# Fitting a minibinder to an Azospirillum DUF4258 protein

An arginine sits on one helix of our target, a DUF4258 domain-containing protein from Azospirillum, where it meets both the backbone of the binder and an acidic side chain. Beside it lies a patch of leucine and valine, ringed by charged residues.

The target sequence: MLPARNVHSQTTATSFVPPQPPQPSALAQVLPFRRPIRWSAPRLDDLARLALDLAREDKVTFTAHAFSDRMSERDIGEVEALEIILRGTPYKFEAGAAAGEWRVNFSRRVGGRDAAVAVSLAQGRLQAKVVTVMWLDRR

The starting design, a helical minibinder of 64 residues: SYRRAIIYLLENYGDNPQIMAYMRQYKGSKAYIYELFEALANGDIPPDFKSVEEFEEALRRYRQ

Predicted starting complex, target first:
């Protein structure tokens, strides 16, 4: 039997009125939400948007190298890697090993330290691949 | 799924230090992550706790 006398204190916990579902604006309906990627010469912001979209859709895989060596030794797990993609900042990209493959790096401050992940993207691939994780302060 | 629960928590609470501390403390346990997700997504426990310990106490009281 719990007292229910805290009804008014709930309003101080969140002063935010629950938002209505966002309504698409007329402009958003007319323009493409995301530009097609030119895979021969992509832009960092377009690659980063793709990686973000794939992560939001739970379309992320981890290579054996990233999973077994870097994540376990560096205490950067799946939660931290997803945090860095979903809430971090893209800061560079480079061509990958295969034609049409690109690697994008995201960084974020995690637990008081700067961390990064490198994500591989390729034309026609349905998942983003985390290829490495790292602490940027070289510990 | 577990990863979808993580994604939800990160998108909605990724700037909340207490929730992130809980997630990092229990990142190897699907049960704790699912419990956190359900409690917050259903609105059963408010997200404004001051420490991980306060949240854990709220969960214990919620379960009875």

Every structure here is computed, and every verdict on binding comes from a prediction of the interface, not a measurement.

The binder's first helix lays I6, I7 and L10 across target V79, L82 and L86. Around them, binder R3 pairs with target D58 and E78, E11 with target R56, and D15 with target R108 and that helix arginine, R87. From the second helix, R24 and K27 reach target E83 and E80.

Each mutant is made from the incumbent, the best design so far, and its changes carry forward only if it ranks higher. All changes are in the binder.

## Mutant 1: L10F and E11P

With L10F and E11P, predicted affinity falls steeply. L10 normally rests against target L82, E83 and L86, while E11 forms a salt bridge with target R56. The mutant cannot be placed reliably on the target. Proline may disrupt the first helix and phenylalanine may crowd the patch, but their effects cannot be separated.

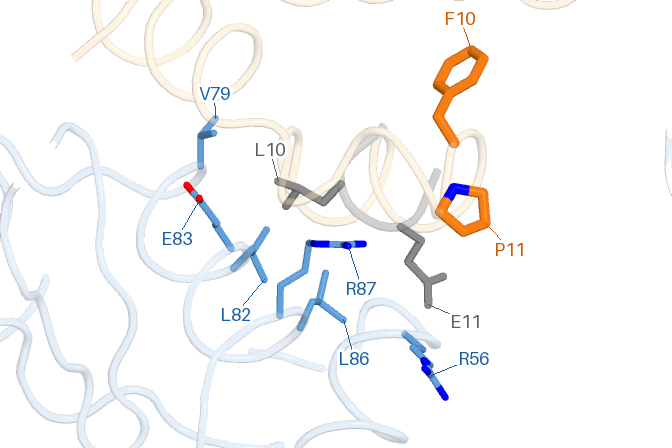
L10F and E11P laid onto the incumbent's pose, with old side chains gray, new ones orange and target residues, including R56, L82 and L86, blue. The close-ups each come from a single predicted structure, whose polar contacts are dashed; the text follows the consensus of the predictions, so the two can differ.

## Mutant 2: G28Q and Y34M

G28Q with Y34M makes a better predicted binder, which becomes the incumbent. Neither original residue has a steady contact with the target. Afterward, Q28 in the second helix just grazes target R74, and M34 in the third still has no partner. The contacts explain little, though replacing a flexible glycine might steady the helix.

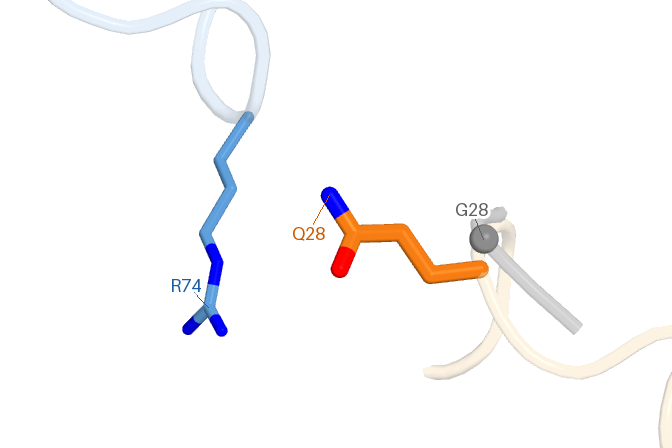
G28Q beside target R74.

## Mutant 3: F55L

F55L is predicted to bind better and is carried forward. Neither side chain at this fourth-helix position engages the target, although binder R24 regains its starting contact with target V110. Any benefit is probably indirect, perhaps through the way the binder's helices fit together.

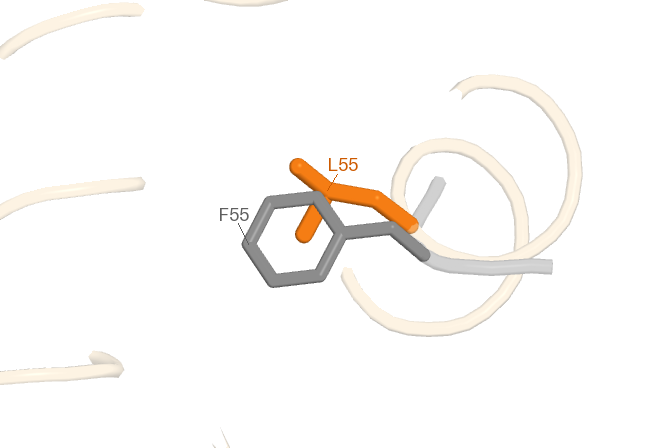
F55L, with no target residue near enough to draw.

## Mutant 4: E11D and G14D

The E11D and G14D mutant is expected to be a much weaker binder. In the incumbent, E11 reaches target R56, and the backbone of G14, in the following loop, hydrogen-bonds to target R108. No dependable pose emerges for the mutant. Aspartate may be too short at position 11, or the loop may need glycine's flexibility.

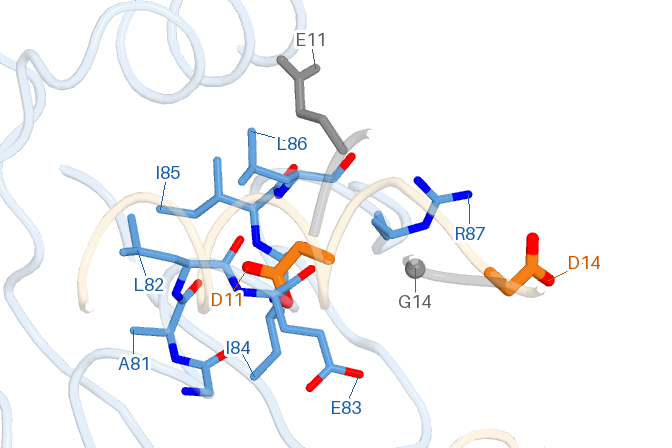
E11D and G14D overlaid on the incumbent's pose, with target residues E80 through R87.

## Mutant 5: E11R and K27E

E11R and K27E together give a far poorer predicted binder. Both reverse a charge. The salt bridge from E11 to target R56 gives way to two neighboring arginines, and the one from K27 to target E80 to two neighboring glutamates. E27 does find contacts with target G77, E78 and V79, but repulsion at either site or both plausibly outweighs them.

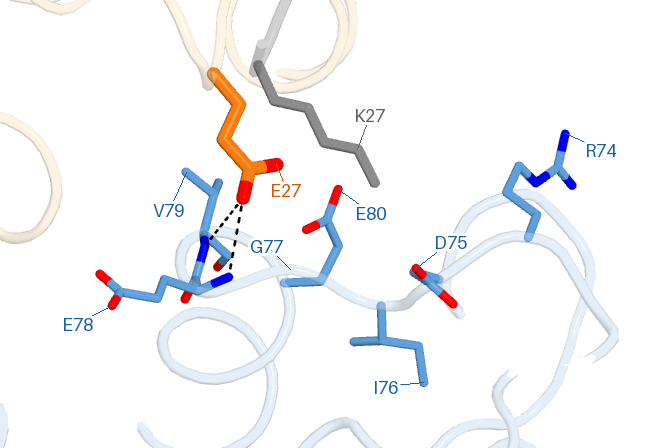
K27E among target residues R74 through E80.

## Mutant 6: K27Y

Predicted affinity drops sharply with K27Y. Lysine forms a salt bridge with target E80 and a hydrogen bond to the backbone of target D75, whereas tyrosine only leans on target V79. Binder R4 also loses its salt bridge to target D58. Together with the previous mutant, this suggests that position 27 needs a positive charge for this acidic edge.

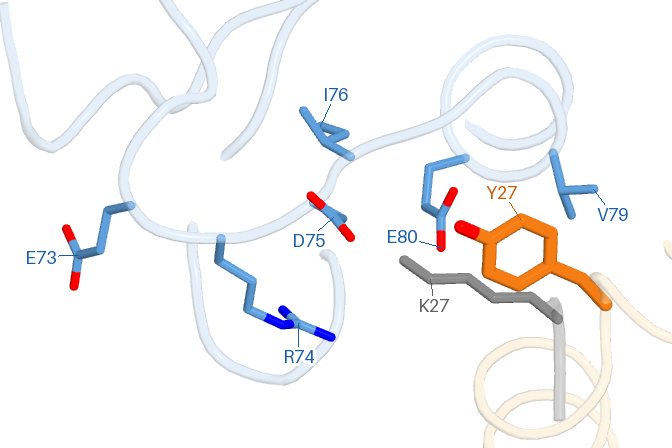
K27Y with target D75, V79 and E80.

## Mutant 7: I7M

I7M is predicted to bind far worse. Isoleucine, in the first helix, sits against target R56, D58 and L86. Methionine keeps L86 but shifts to target A55 and L82, while binder R4 and R24 lose their packing against target D58 and V110. Both side chains are hydrophobic, so isoleucine's compact, branched shape seems to matter.

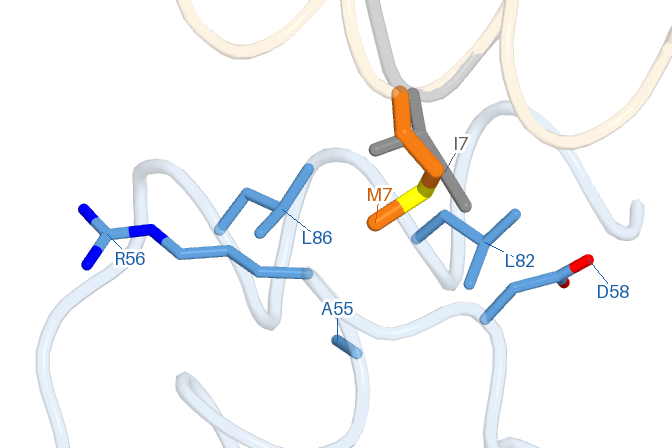
I7M amid target A55, R56, D58, L82 and L86.

## Mutant 8: R3K and L10E

Combining R3K and L10E lowers predicted affinity greatly. R3 had bridged target D58 and E78 while hydrogen-bonding to the backbone of target V60, and the mutant has no convincing placement. Lysine keeps the charge but lacks arginine's broad hydrogen-bonding head, and glutamate at position 10 would push a charge against target leucines and acidic E83. Either could be responsible.

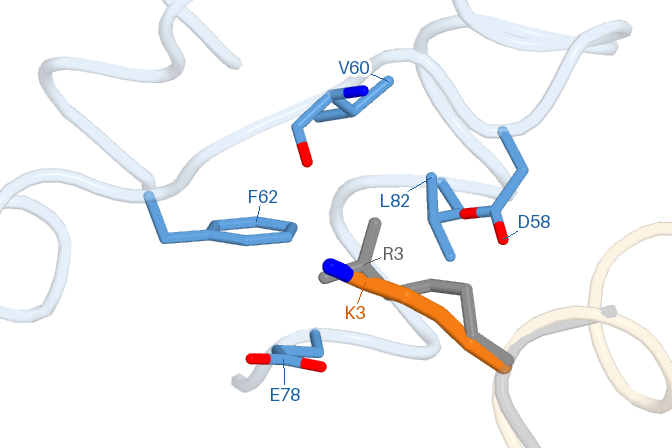
R3K superimposed on the incumbent's pose, near target D58, V60 and E78.

## Mutant 9: M23Q

M23Q yields a much poorer predicted binder. Old and new side chains alike only brush target V79 from the second helix, and binder R24 slips off target V110. So small a shift hardly explains the result. Methionine may help support the binder's own fold.

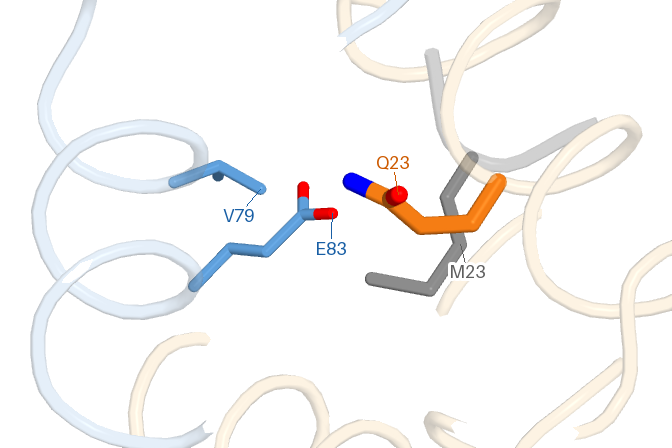
M23Q next to target V79 and E83.

## Mutant 10: R3M and R4A

With R3M and R4A, the design is expected to be a weaker binder. M3 lies against target F62 and L82 but gives up the salt bridges to target D58 and E78 and the bond to the V60 backbone. A4 scarcely reaches D58, the former partner of R4. Hydrophobic contact appears to be an incomplete substitute for these charge pairs.

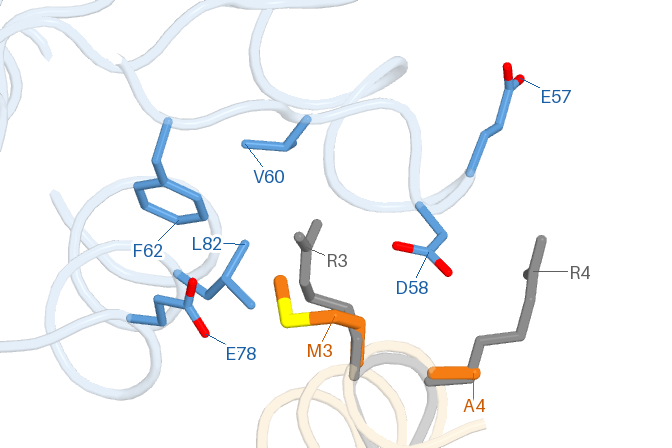
R3M and R4A with target D58, F62, E78 and L82.

## Mutant 11: E11K

Predicted affinity falls with E11K. The backbone hydrogen bond to target R87 survives, but the salt bridge to target R56 is replaced by adjacent positive charges. This echoes E11R, now without a second change, and points to a preference for an acid here.

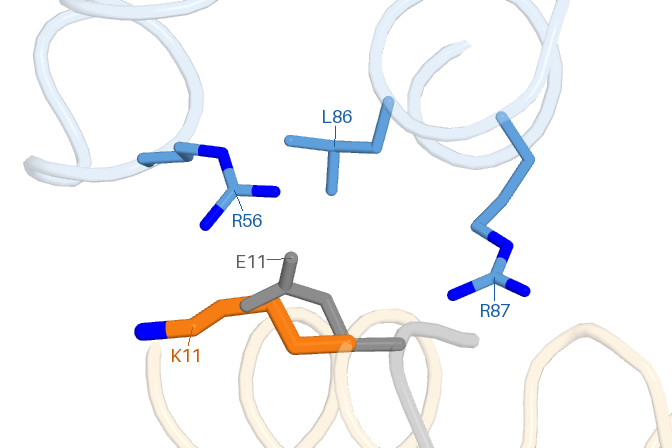
E11K near target R56, L86 and R87.

## Mutant 12: Q28V

Q28V is expected to be a stronger binder and takes over as the incumbent. Glutamine only skimmed target E73, and valine has no steady contact at all. Elsewhere, however, binder Y26 gains a hydrogen bond to the backbone of target G77, R24 a salt bridge to target E80, and I6 contact with target E78, while R24 and K27 lose some packing. The second helix may be settling into a more favorable position.

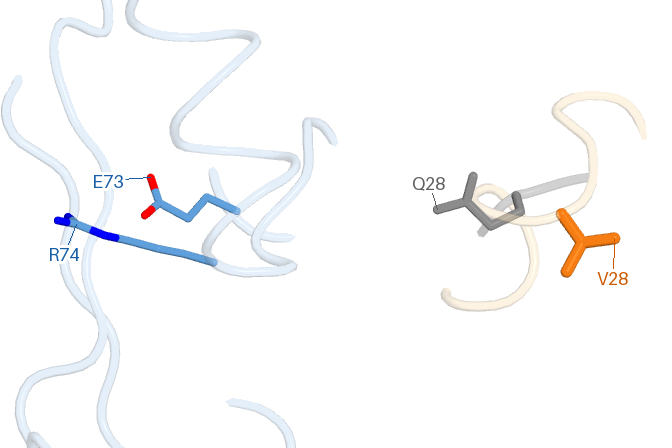
Q28V alongside target E73 and R74.

## Mutant 13: I7A and D15E

The pair I7A and D15E is predicted to bind much worse. I7 had covered target D58 and L86, and D15 had paired with target R87 and R108 from its loop. The mutant finds no trustworthy pose. Alanine could leave a gap, and the longer glutamate could misplace its charge, but neither is tested alone.

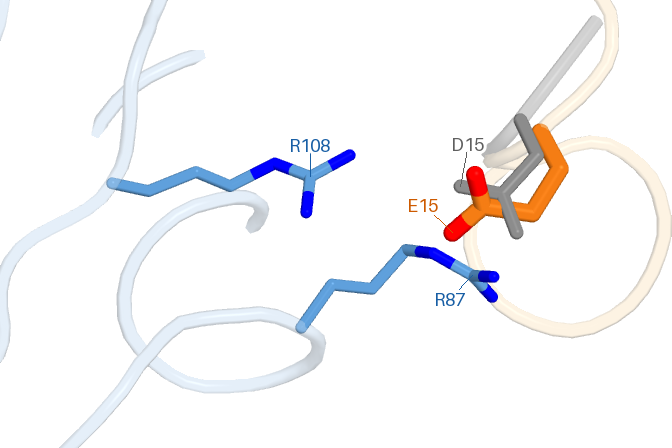
D15E laid over the incumbent's pose, with target R87 and R108.

## Mutant 14: Y26N

Y26N is a poorer predicted binder. From the second helix, tyrosine lies along target G77, V79 and E80, hydrogen-bonding to E80 and to the backbone from G77 to V79. Asparagine keeps none of this, presumably because it is too short. Salt bridges from binder D15 to target R108 and from R24 to target E80 also disappear.

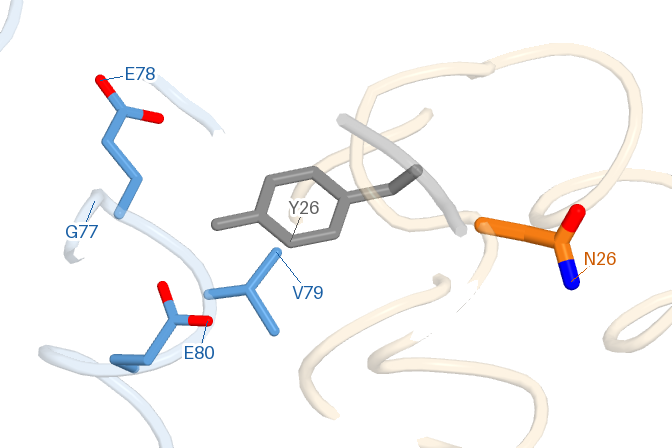
Y26N by target G77, E78, V79 and E80.

## Mutant 15: I6L

I6L brings a large fall in predicted affinity. Leucine retains isoleucine's contacts with target V79 and L82 but loses target E78. Binder Y26 also lets go of target G77, and R24 loses its salt bridge to target E80. Moving one branch point in the first helix may disturb how the second is seated.

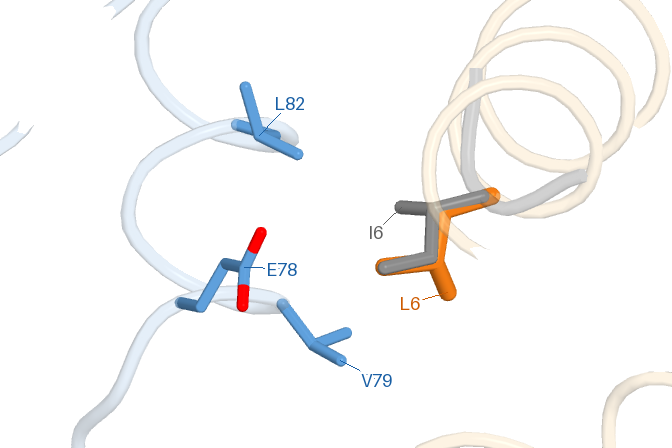
I6L with target E78, V79 and L82.

## Mutant 16: R3W and L10R

R3W plus L10R is expected to be a far weaker binder, with no reliable bound arrangement. Tryptophan cannot reproduce the salt bridges from R3 to target D58 and E78, and arginine brings a charge to where L10 nestled against target L82 and L86. The share of each change is unknown.

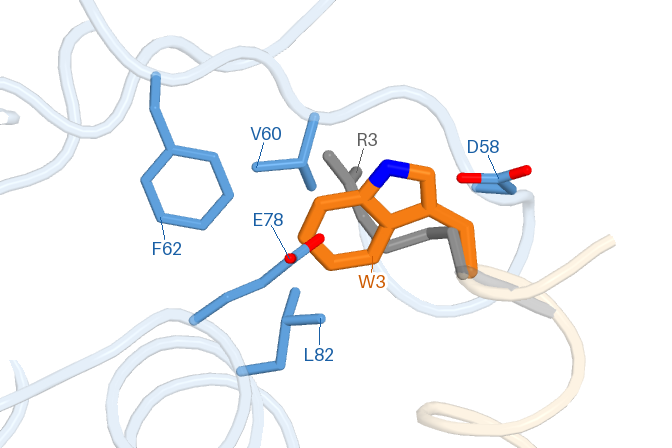
R3W placed on the incumbent's pose, among target D58, V60, F62, E78 and L82.

## The final design and what the target wants

The best design overall is mutant 12: SYRRAIIYLLENYGDNPQIMAYMRQYKVSKAYIMELFEALANGDIPPDFKSVEELEEALRRYRQ

It carries G28V, Y34M and F55L relative to the start and is predicted to bind far better, with a confidently modelled interface. None of these residues steadily touches the target, so they probably act through the binder's shape.

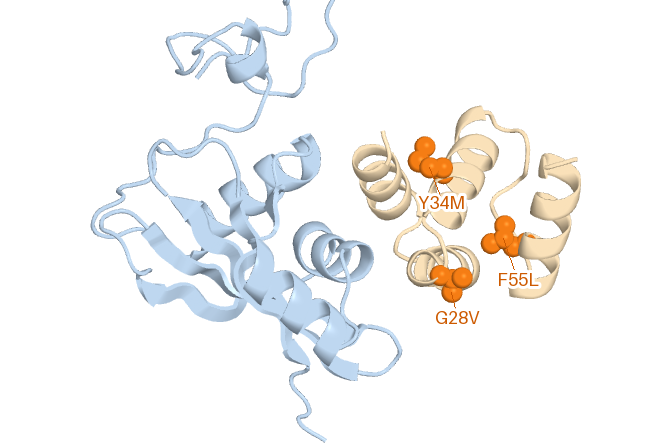
The final complex, with the target pale blue, the binder pale orange and side chains that differ from the start as orange spheres.

The predictions favor a closely fitted hydrophobic center: isoleucines at binder positions 6 and 7 and leucine at 10, over target V79, L82 and L86. Around it they favor complementary charges, with R3 and R4 at target D58, E11 at target R56, D15 at target R87 and R108, and R24 and K27 along target D75, E80 and E83. Tyrosine at 26 supplies the reach to bond with the target backbone. The evidence for R3, R4, L10, G14 and D15 is less direct, since they change only in double mutants.

The predictions disfavor placing like charges together, removing salt bridges and shortening Y26. They also argue for keeping M23 despite its faint contact, and for avoiding even mild-looking swaps of the two isoleucines.